A phenylalanine sits near the middle of a long, mostly helical site, with tyrosines nearby and an arginine toward one end. That site belongs to our target, a DUF5082 domain-containing protein from Streptococcus, and facing it was a two-helix minibinder of 66 residues.

The target sequence: MSDFEEKRLASNAYNRAQASRYESLANQYQKAYDKKKAEIEKLESARKELSKQIQSYSEFRNAVSQYSTTISTDTFKGTRRDTFDKTLSKIATTMNTHQNEHEMNLAKLDAEIAKRKLELGDLGGAIGSAWNAVESFLAAIF

The starting binder: VARLFRSLVDDFAMILDLLRDARRSLRRHRRERRRRGGDDDDDDDDDFDDLFGALRSLARRASRSV

Computed backbone of the complex, before any changes:
Amino acid sequence: MSDFEEKRLASNAYNRAQASRYESLANQYQKAYDKKKAEIEKLESARKELSKQIQSYSEFRNAVSQYSTTISTDTFKGTRRDTFDKTLSKIATTMNTHQNEHEMNLAKLDAEIAKRKLELGDLGGAIGSAWNAVESFLAAIF
Amino acid sequence: VARLFRSLVDDFAMILDLLRDARRSLRRHRRERRRRGGDDDDDDDDDFDDLFGALRSLARRASRSV
């Protein structure tokens, strides 16, 4: 066997092994990509529903506030009215505080989704690089 | 994410309890007014029962999302 043919066979075996290795990596990265994308889609669906429920919370808070000014002091007054007003005030302050917490939680969810989208983009780049390597090693076969 | 919906469920449950306390005060006022010969129609507060219905609906929706 010629010295050239021996080197050609060794080079081709190396390039095929490397192409196979990067193909396996690309497939592993694709699985991780698909899983992360599905998780992001679930988070986005949950974010949409959470936002709707926070909006409903805000609308209910407004309805309670409007109701507390509707009952006339002419027909309902005294110690029981004072207790009633105190309870409605406690509802209003509780809902106001918790509204801020719910909106903060929504913002935290948005930040988590954004972070995962960046990770998804990085993984997409890694997949592309792995397939470019496969192509380069296969192209070196002679 | 289940924890964020649970936070809403807990919040609605607390508000429901407070709303019950407010309703209790209103019902005691209606009973005392009735004893003094007040008009029962003047004590009616249909809008308060509507608030209970709305809150229970919101709590049920939040619970389904947990």
């Amino acid at each position: 066997m010629s010295d050239f043919e021996e080197k050609r066979l060794a080079s081709n075996a190396y390039n095929r092994a490397q192409a196979s290795r990067y193909e396996s990596l690309a497939n592993q990265y694709q699985k991780a990509y698909d899983k992360k994308k599905a998780e992001i889609e679930k988070l986005e669906s949950a974010r949409k529903e959470l936002s709707k429920q926070i909006q409903s919370y805000s609308e209910f808070r407004n309805a309670v506030s409007q109701y507390s000014t509707t009952i006339s002091t002419d027909t309902f007054k005294g110690t029981r009215r004072d207790t009633f007003d105190k309870t409605l005030s406690k509802i209003a302050t509780t809902m106001n505080t918790h509204q801020n917490e719910h909106e903060m939680n929504l913002a935290k969810l948005d930040a988590e989704i954004a972070k995962r989208k960046l990770e998804l983009g990085d993984l997409g780049g890694a997949i592309g690089s792995a397939w470019n390597a496969v192509e380069s090693f296969l192209a070196a076969i002679f | 994410v289940a924890r964020l919906f649970r936070s809403l469920v807990d919040d609605f449950a607390m508000i429901l309890d407070l709303l019950r306390d407010a309703r209790r005060s209103l019902r005691r006022h209606r009973r005392e007014r009735r004893r003094r010969g007040g008009d029962d129609d003047d004590d009616d507060d249909d809008d308060f029962d509507d608030l209970f219905g709305a809150l229970r609906s919101l709590a049920r929706r939040a619970s389904r999302s947990v």

Every structure and effect on binding you'll meet here came from a prediction model, so treat them as plausible guesses rather than measurements. Each mutant was built on the best design so far, the current lead, and compared with it. Mutated residues are always the binder's, and the partners they touch are the target's.

## Mutant 1

We began with valine in place of Leu18, histidine in place of Asp45, isoleucine in place of Arg61 and leucine in place of Ala62. Leu18 had rested on the target's Lys90 and Ile91, Arg61 formed a salt bridge with Glu49, Ala62 grazed Gln53, and Asp45 had no regular partner.

The set was predicted to be very unfavorable for binding. The model couldn't place the binder reliably, so we have no contacts to explain why.

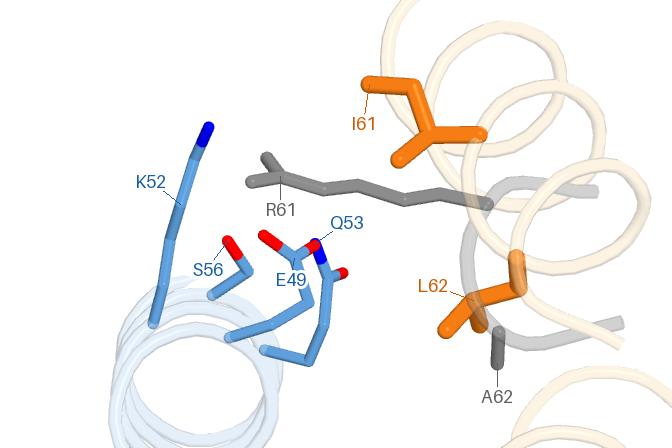
Isoleucine in place of Arg61 and leucine in place of Ala62 near Glu49 and Gln53, with old side chains gray, new ones orange and target residues blue. Dashes in these pictures mark polar contacts in a single prediction; the description keeps to bonds found in a majority of the models.

## Mutant 2

Next came aspartate in place of Phe48, which lay against the target's Tyr67 and Phe84, and serine in place of Ala62, beside Gln53.

The modelled complex bound about as tightly as the current lead, which stayed. Asp48 hydrogen-bonded to Tyr67, and Ser62's backbone to Gln53, perhaps offsetting the lost aromatic packing.

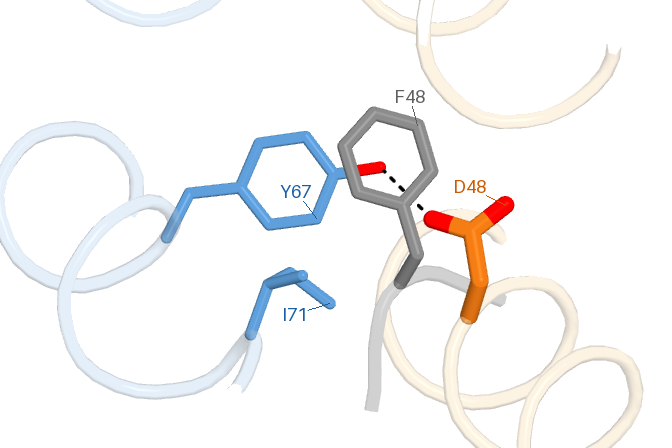
Aspartate in place of Phe48 near Tyr67 and Ile71, with the old binder overlaid on the new pose.

## Mutant 3

Here we had proline in place of Leu8 and valine in place of Leu26, residues that had touched the target's His102 and Phe76, respectively.

In the model, this pair left the binder far worse at binding, with no dependable pose. Proline lacks the backbone hydrogen a helix needs, so it may have disrupted the first helix, though valine could have contributed.

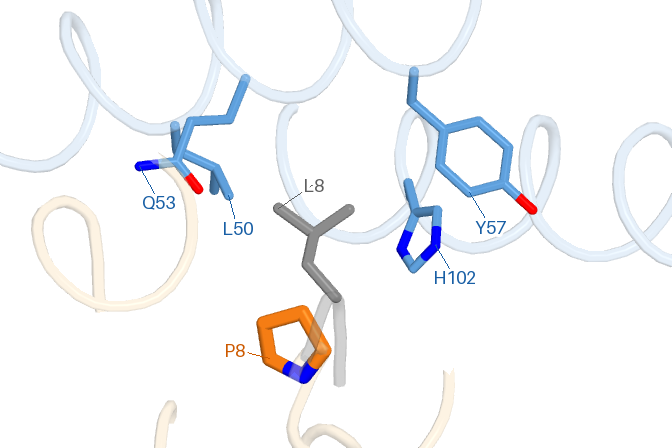
Proline in place of Leu8 near Tyr57 and His102, with the mutant overlaid on the earlier pose.

## Mutant 4

This one had methionine in place of Asp11, leucine in place of Phe12, asparagine in place of Arg28 and proline in place of Ala62. Asp11 had hydrogen-bonded to the target's His98 and His102, Phe12 met Tyr57, Arg28 sat by the like-charged Arg80, and Ala62 brushed Gln53.

We'd expect much weaker binding than the current lead's, and no trustworthy pose emerged. Methionine can't replace aspartate's hydrogen bonds, and proline strains a helix, so both are suspects.

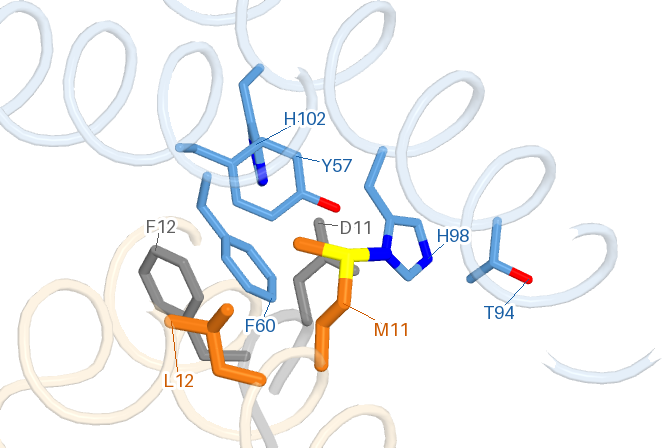
Methionine in place of Asp11 and leucine in place of Phe12, near Tyr57, His98 and His102.

## Mutant 5

Now take phenylalanine in place of His29 and glutamate in place of Ser65. His29 had touched the target's Phe76 and hydrogen-bonded to Thr75's backbone, while Ser65 bonded to Gln53.

The pair made a tighter predicted binder, which became the current lead. Phe29 spread across Thr75, Phe76 and Arg80, and Glu65 lay against Glu49. Since like charges repel, the ring's broader packing seems the likelier benefit, but neither mutation was tested alone.

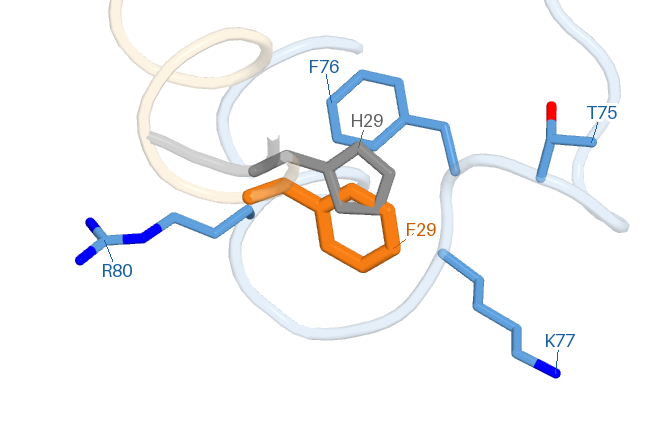
Phenylalanine in place of His29, beside Thr75, Phe76 and Arg80.

## Mutant 6

Then came alanine in place of Leu4, tryptophan in place of Phe12, aspartate in place of Glu32 and alanine in place of Gly53. Leu4 had met the target's Leu50 and Asn105, Phe12 touched Tyr57, Glu32 paired with Arg80, and Gly53 had no lasting contact.

With these introduced, predicted binding improved, and all four were carried forward. Trp12 reached Tyr57, Phe60 and Met95, while Ala4 and Asp32 kept their predecessors' partners. The larger ring may have filled that hydrophobic patch better, and Ala53 may have steadied the second helix.

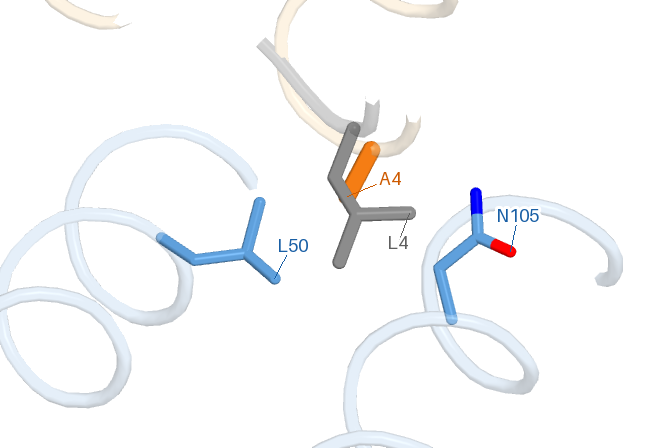
Alanine in place of Leu4, beside Leu50 and Asn105.

## Mutant 7

Consider serine in place of Leu26, asparagine in place of Phe29 and threonine in place of Ala54. Leu26 and Phe29 had both covered the target's Phe76, and Ala54 touched Phe60.

The combination was computed to be strongly unfavorable. The binder shifted, Ser26 hydrogen-bonded to Arg80, and Asn29 and Thr54 merely skimmed Thr83 and Tyr67. Removing both hydrophobic neighbors of Phe76 may have unmoored this end.

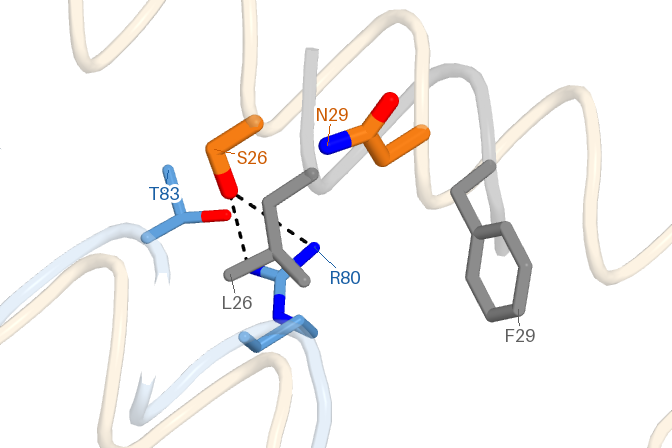
Asparagine in place of Phe29 and serine in place of Leu26 near Arg80 and Thr83, with the old binder overlaid on the new pose.

## Mutant 8

The next mutant had glutamate in place of Ser25, asparagine in place of Asp41 and arginine in place of Ala59. Only Ser25 had a steady partner, the target's Phe84.

The complex was predicted to hold about as tightly as the current lead, which we kept. Glu25 formed a salt bridge with Arg80 and touched Thr83, while the other two stayed uninvolved. An exposed salt bridge competes with water, so it may add little.

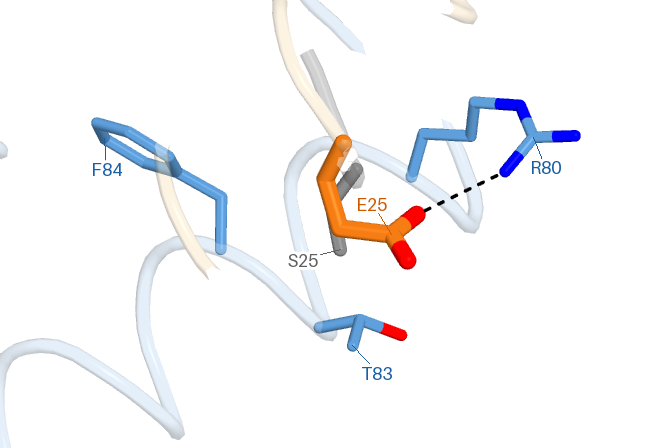
Glutamate in place of Ser25, near Arg80, Thr83 and Phe84.

## Mutant 9

Glutamate in place of Ser25 returned, with asparagine in place of Phe29 and alanine in place of Leu55. Ser25 had touched the target's Phe84, Phe29 spanned Thr75, Phe76 and Arg80, and Leu55 met Phe60.

In the model, these left the binder better at binding, and it became the current lead. Glu25 paired with Arg80, and Asn29 hydrogen-bonded to Thr75's backbone while touching Phe76. Ala55 still reached Phe60, now joined by the binder's Leu19. Unlike mutant 7, this one retained Leu26, which may be why asparagine fitted.

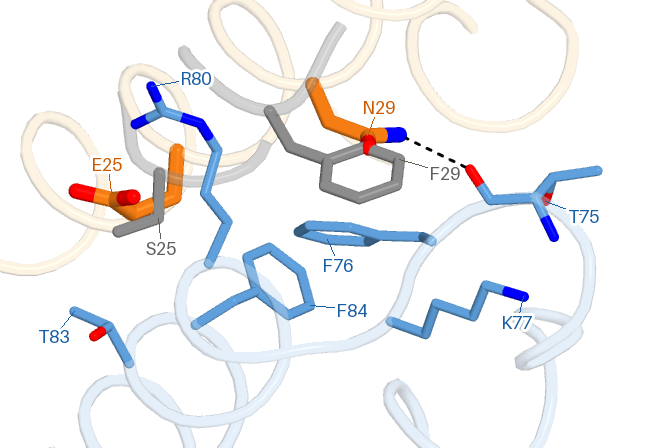
Asparagine in place of Phe29 and glutamate in place of Ser25, near Thr75, Phe76 and Arg80.

## Mutant 10

Next were glutamate in place of Asp47, which leaned on the target's Tyr67, and glutamine in place of Ala62, at the edge of Gln53.

We'd expect weaker binding here, so the current lead stood. Both longer side chains met the same partners, but the binder's Arg61 lost its bonds to Glu49 and Gln53, and Phe48 its backbone bond to Tyr67. Perhaps the second helix was nudged out of position.

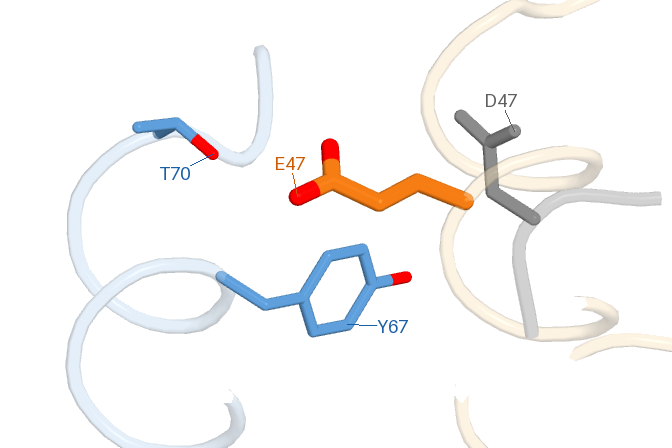
Glutamate in place of Asp47, beside Tyr67 and Thr70.

## Mutant 11

Here it was isoleucine in place of Met14 and alanine in place of Asp44. Met14 had covered the target's Thr94 and His98, while Asp44 touched Ile71 and bonded through its backbone to Tyr67.

The predicted binder was neither tighter nor looser, and wasn't kept. Ile14 only grazed Thr94, suggesting Met14's packing mattered little. Ala44 retained both contacts; a backbone bond needs no particular side chain.

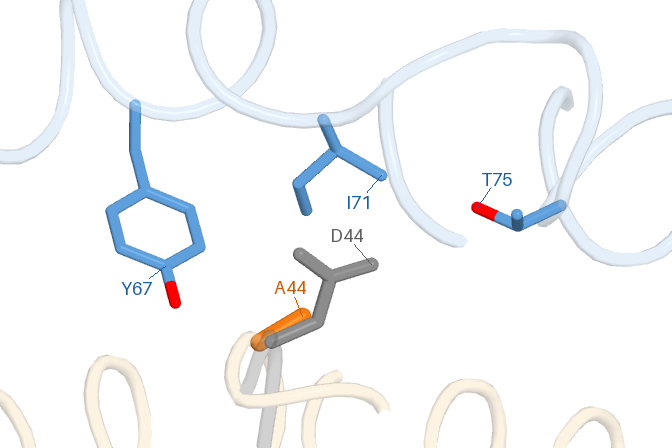
Alanine in place of Asp44, near Tyr67 and Ile71.

## Mutant 12

This mutant had histidine in place of Ser7, isoleucine in place of Trp12, valine in place of Ala54 and tyrosine in place of Ala62. Ser7 had brushed the target's His102 and Asn105, Trp12 met Tyr57 and Phe60, Ala54 touched Phe60, and Ala62 skimmed Gln53.

Predicted binding stayed about the same, as did the current lead. Ile12 and Val54 touched Phe60, His7 hydrogen-bonded to Glu101, and Tyr62 to Ser56 and the nearby backbone. Either the new bonds compensated, or tryptophan was dispensable.

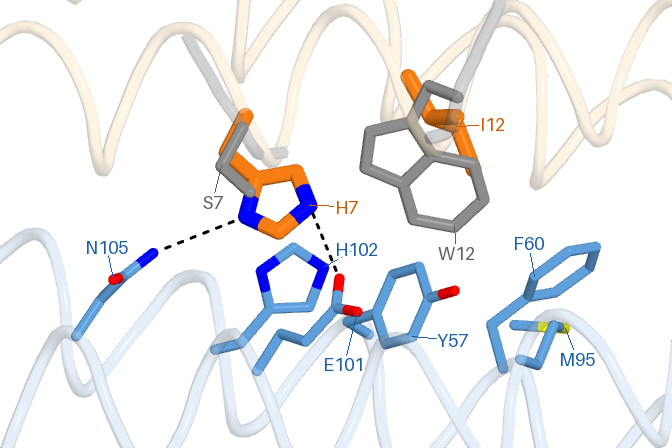
Histidine in place of Ser7 and isoleucine in place of Trp12, near Tyr57, Phe60, Glu101 and His102.

## Mutant 13

Then we had alanine in place of Ser7, lightly touching the target's His102 and Asn105, and proline in place of Asp39, a loop residue without a steady partner.

The pair was computed to be neutral and was set aside. Ala7 stayed peripheral and Pro39 uninvolved; loops generally accommodate proline better than helices do.

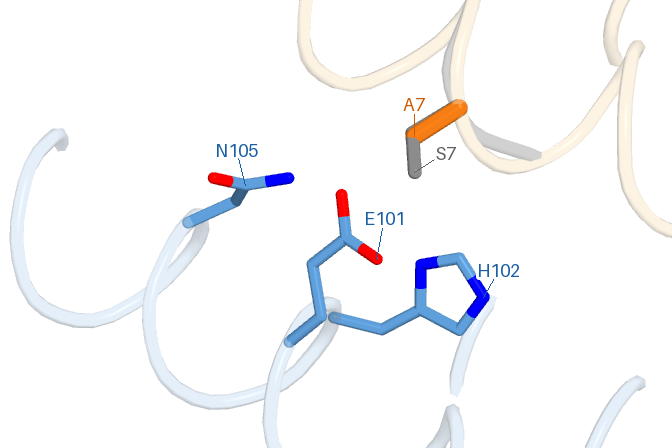
Alanine in place of Ser7, near Glu101, His102 and Asn105.

## Mutant 14

Now take methionine in place of Leu18, isoleucine in place of Asp44 and tryptophan in place of Arg61. Leu18 had met the target's Thr87, Lys90 and Ile91, Asp44 touched Tyr67 and Ile71, and Arg61 paired with Glu49 near the like-charged Lys52.

The modelled complex was about as tight as the current lead, which remained. Met18 traded Thr87 for Thr94, and Ile44 added Phe76. Trp61 hydrogen-bonded to Glu49 and lay along Lys52 and Gln53, so the salt bridge looked replaceable.

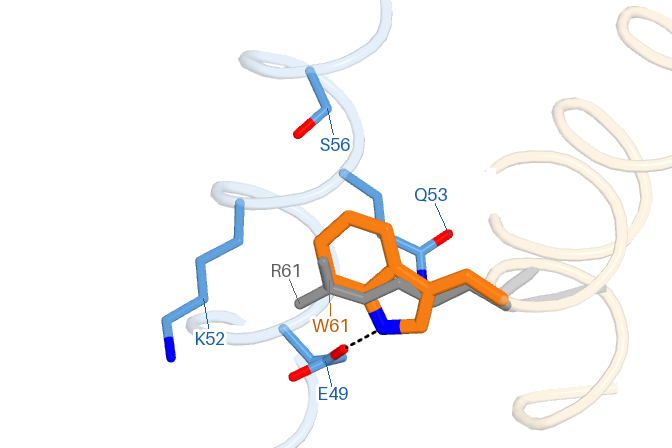
Tryptophan in place of Arg61, near Glu49, Lys52 and Gln53.

## Mutant 15

Four starting residues came back: leucine in place of Ala4, serine in place of Glu25, histidine in place of Asn29 and leucine in place of Ala55. The outgoing residues had touched, respectively, the target's Leu50 and Asn105, Arg80 and Thr83, Thr75 and Phe76, and Phe60.

In the model, binding got worse, and the mutant was dropped. Ser25 swapped the salt bridge for contact with Phe84, while the others kept their partners. The binder's Val1, Ile15 and Leu19 lost packing, hinting that bulkier residues hindered a close fit.

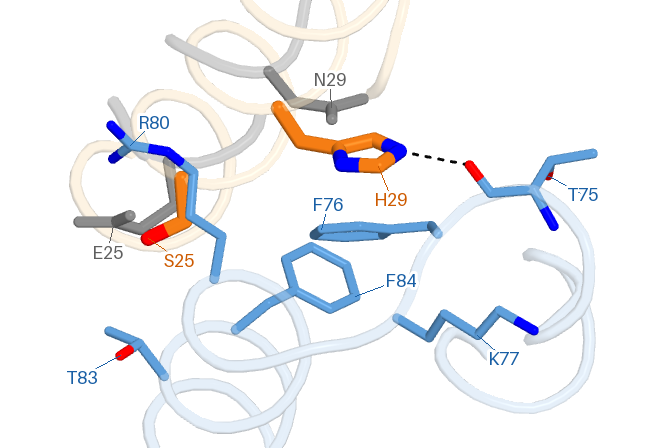
Serine in place of Glu25 and histidine in place of Asn29, near Thr75, Phe76, Arg80 and Phe84.

## Mutant 16

Next came glycine in place of Asp21, glutamine in place of Ala22 and phenylalanine in place of Ala54. Asp21 had grazed the target's Thr87, Ala22 met Phe84 and Thr87, and Ala54 touched Phe60.

We'd expect binding on par with the current lead, which stayed. Gly21 had no steady partner, Phe54 kept Phe60, and Gln22 added Leu88 and a hydrogen bond to Phe84's backbone. Lost packing at the binder's Ile15 and Leu18 may have cancelled those gains.

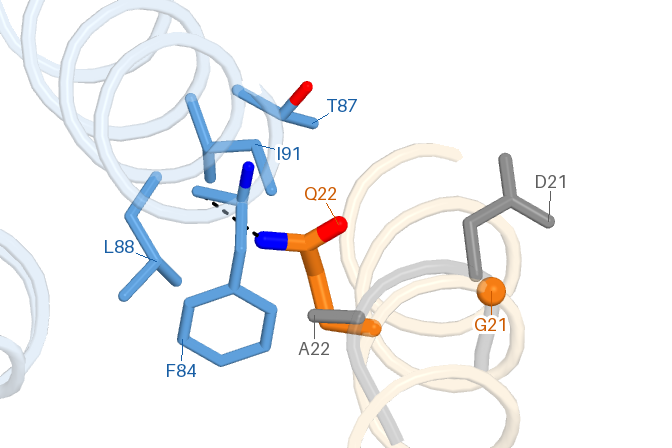
Glutamine in place of Ala22 and glycine in place of Asp21, near Phe84, Thr87 and Leu88.

## Mutant 17

Consider glutamate in place of Leu26, glutamine in place of Leu51 and glycine in place of Ala55. Leu26 had rested on the target's Phe76 and Phe84, Leu51 on Phe60 and Tyr67, and Ala55 on Phe60.

The result was a far looser predicted binder. Glu26 retained only Phe76, and Gln51 and Gly55 lost steady contact. Those aromatic rings probably need nonpolar cover, and glycine may also have weakened the helix.

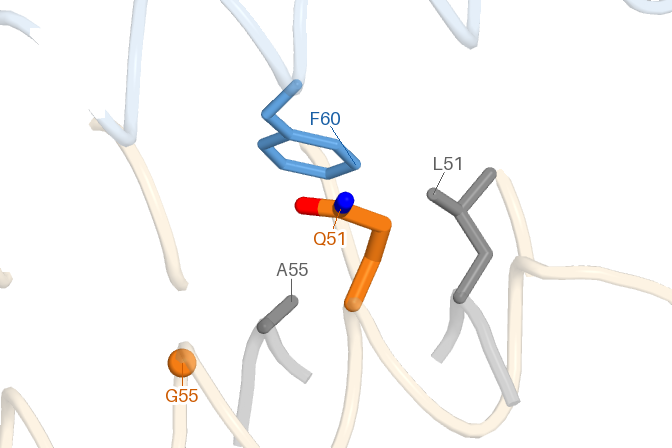
Glutamine in place of Leu51 and glycine in place of Ala55 near Phe60, with the old binder overlaid on the new pose.

## Mutant 18

Here we had aspartate in place of Met14, serine in place of Glu25 and asparagine in place of Leu58. Met14 had touched the target's Thr94 and His98, Glu25 paired with Arg80, and Leu58 met Ser56 and Phe60.

With these introduced, predicted binding held roughly steady, and the current lead was unchanged. Asp14 lost contact, Ser25 touched Phe84, and Asn58 only brushed its old partners. Apparently none of the three original side chains was essential.

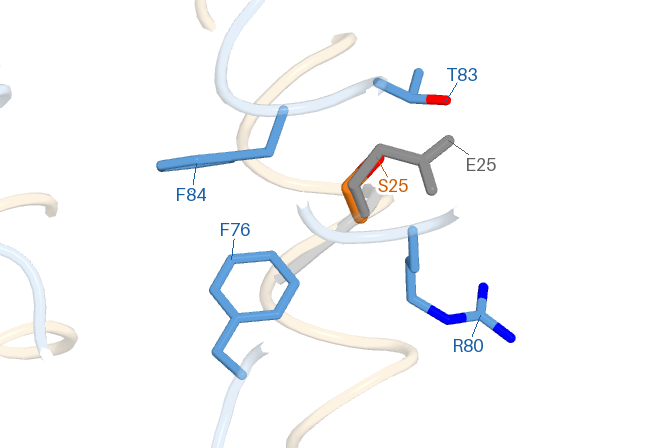
Serine in place of Glu25, near Arg80, Thr83 and Phe84.

## The design and the site

The overall best was mutant 9, with a confidently modelled interface and far better predicted binding than the start. It carried Ala4, Trp12, Glu25, Asn29, Asp32, Ala53, Ala55 and Glu65.

Its sequence: VARAFRSLVDDWAMILDLLRDARRELRRNRRDRRRRGGDDDDDDDDDFDDLFAAARSLARRASREV

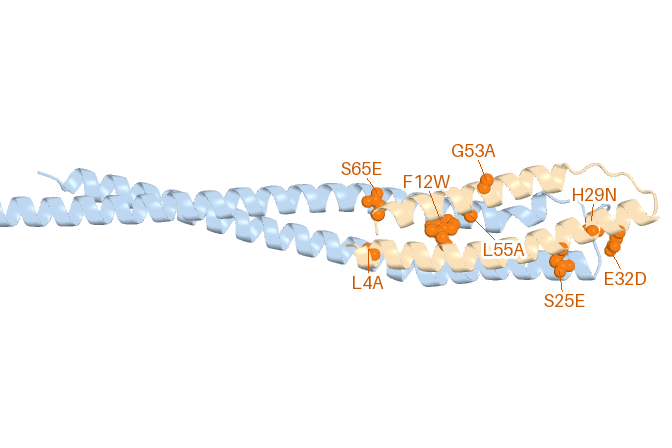
The whole final complex, with the target pale blue, the binder pale orange and side chains that differ from the start as orange spheres.

So what did the predictions favor? Since mutations always came in groups, these are inferences. Chiefly, they favored nonpolar cover for the target's aromatic rings: the binder's Leu26 against Phe76 and Phe84, Leu51 against Phe60 and Tyr67, and a hydrophobic residue at position 12 against Phe60. At position 55, small alanine was enough.

Around that core, they favored polar partners: the binder's Asp11 for the target's Tyr57, His98 and His102, Asn29 for Thr75's backbone, and an acid at position 32 for Arg80, with another at 25 apparently optional. Binder positions 7, 14, 44 and 58 looked tolerant.

Finally, the predictions argued against proline within either helix, polar replacements for Leu51 and, above all, giving up Leu26, since every mutant that replaced it was computed to bind far worse.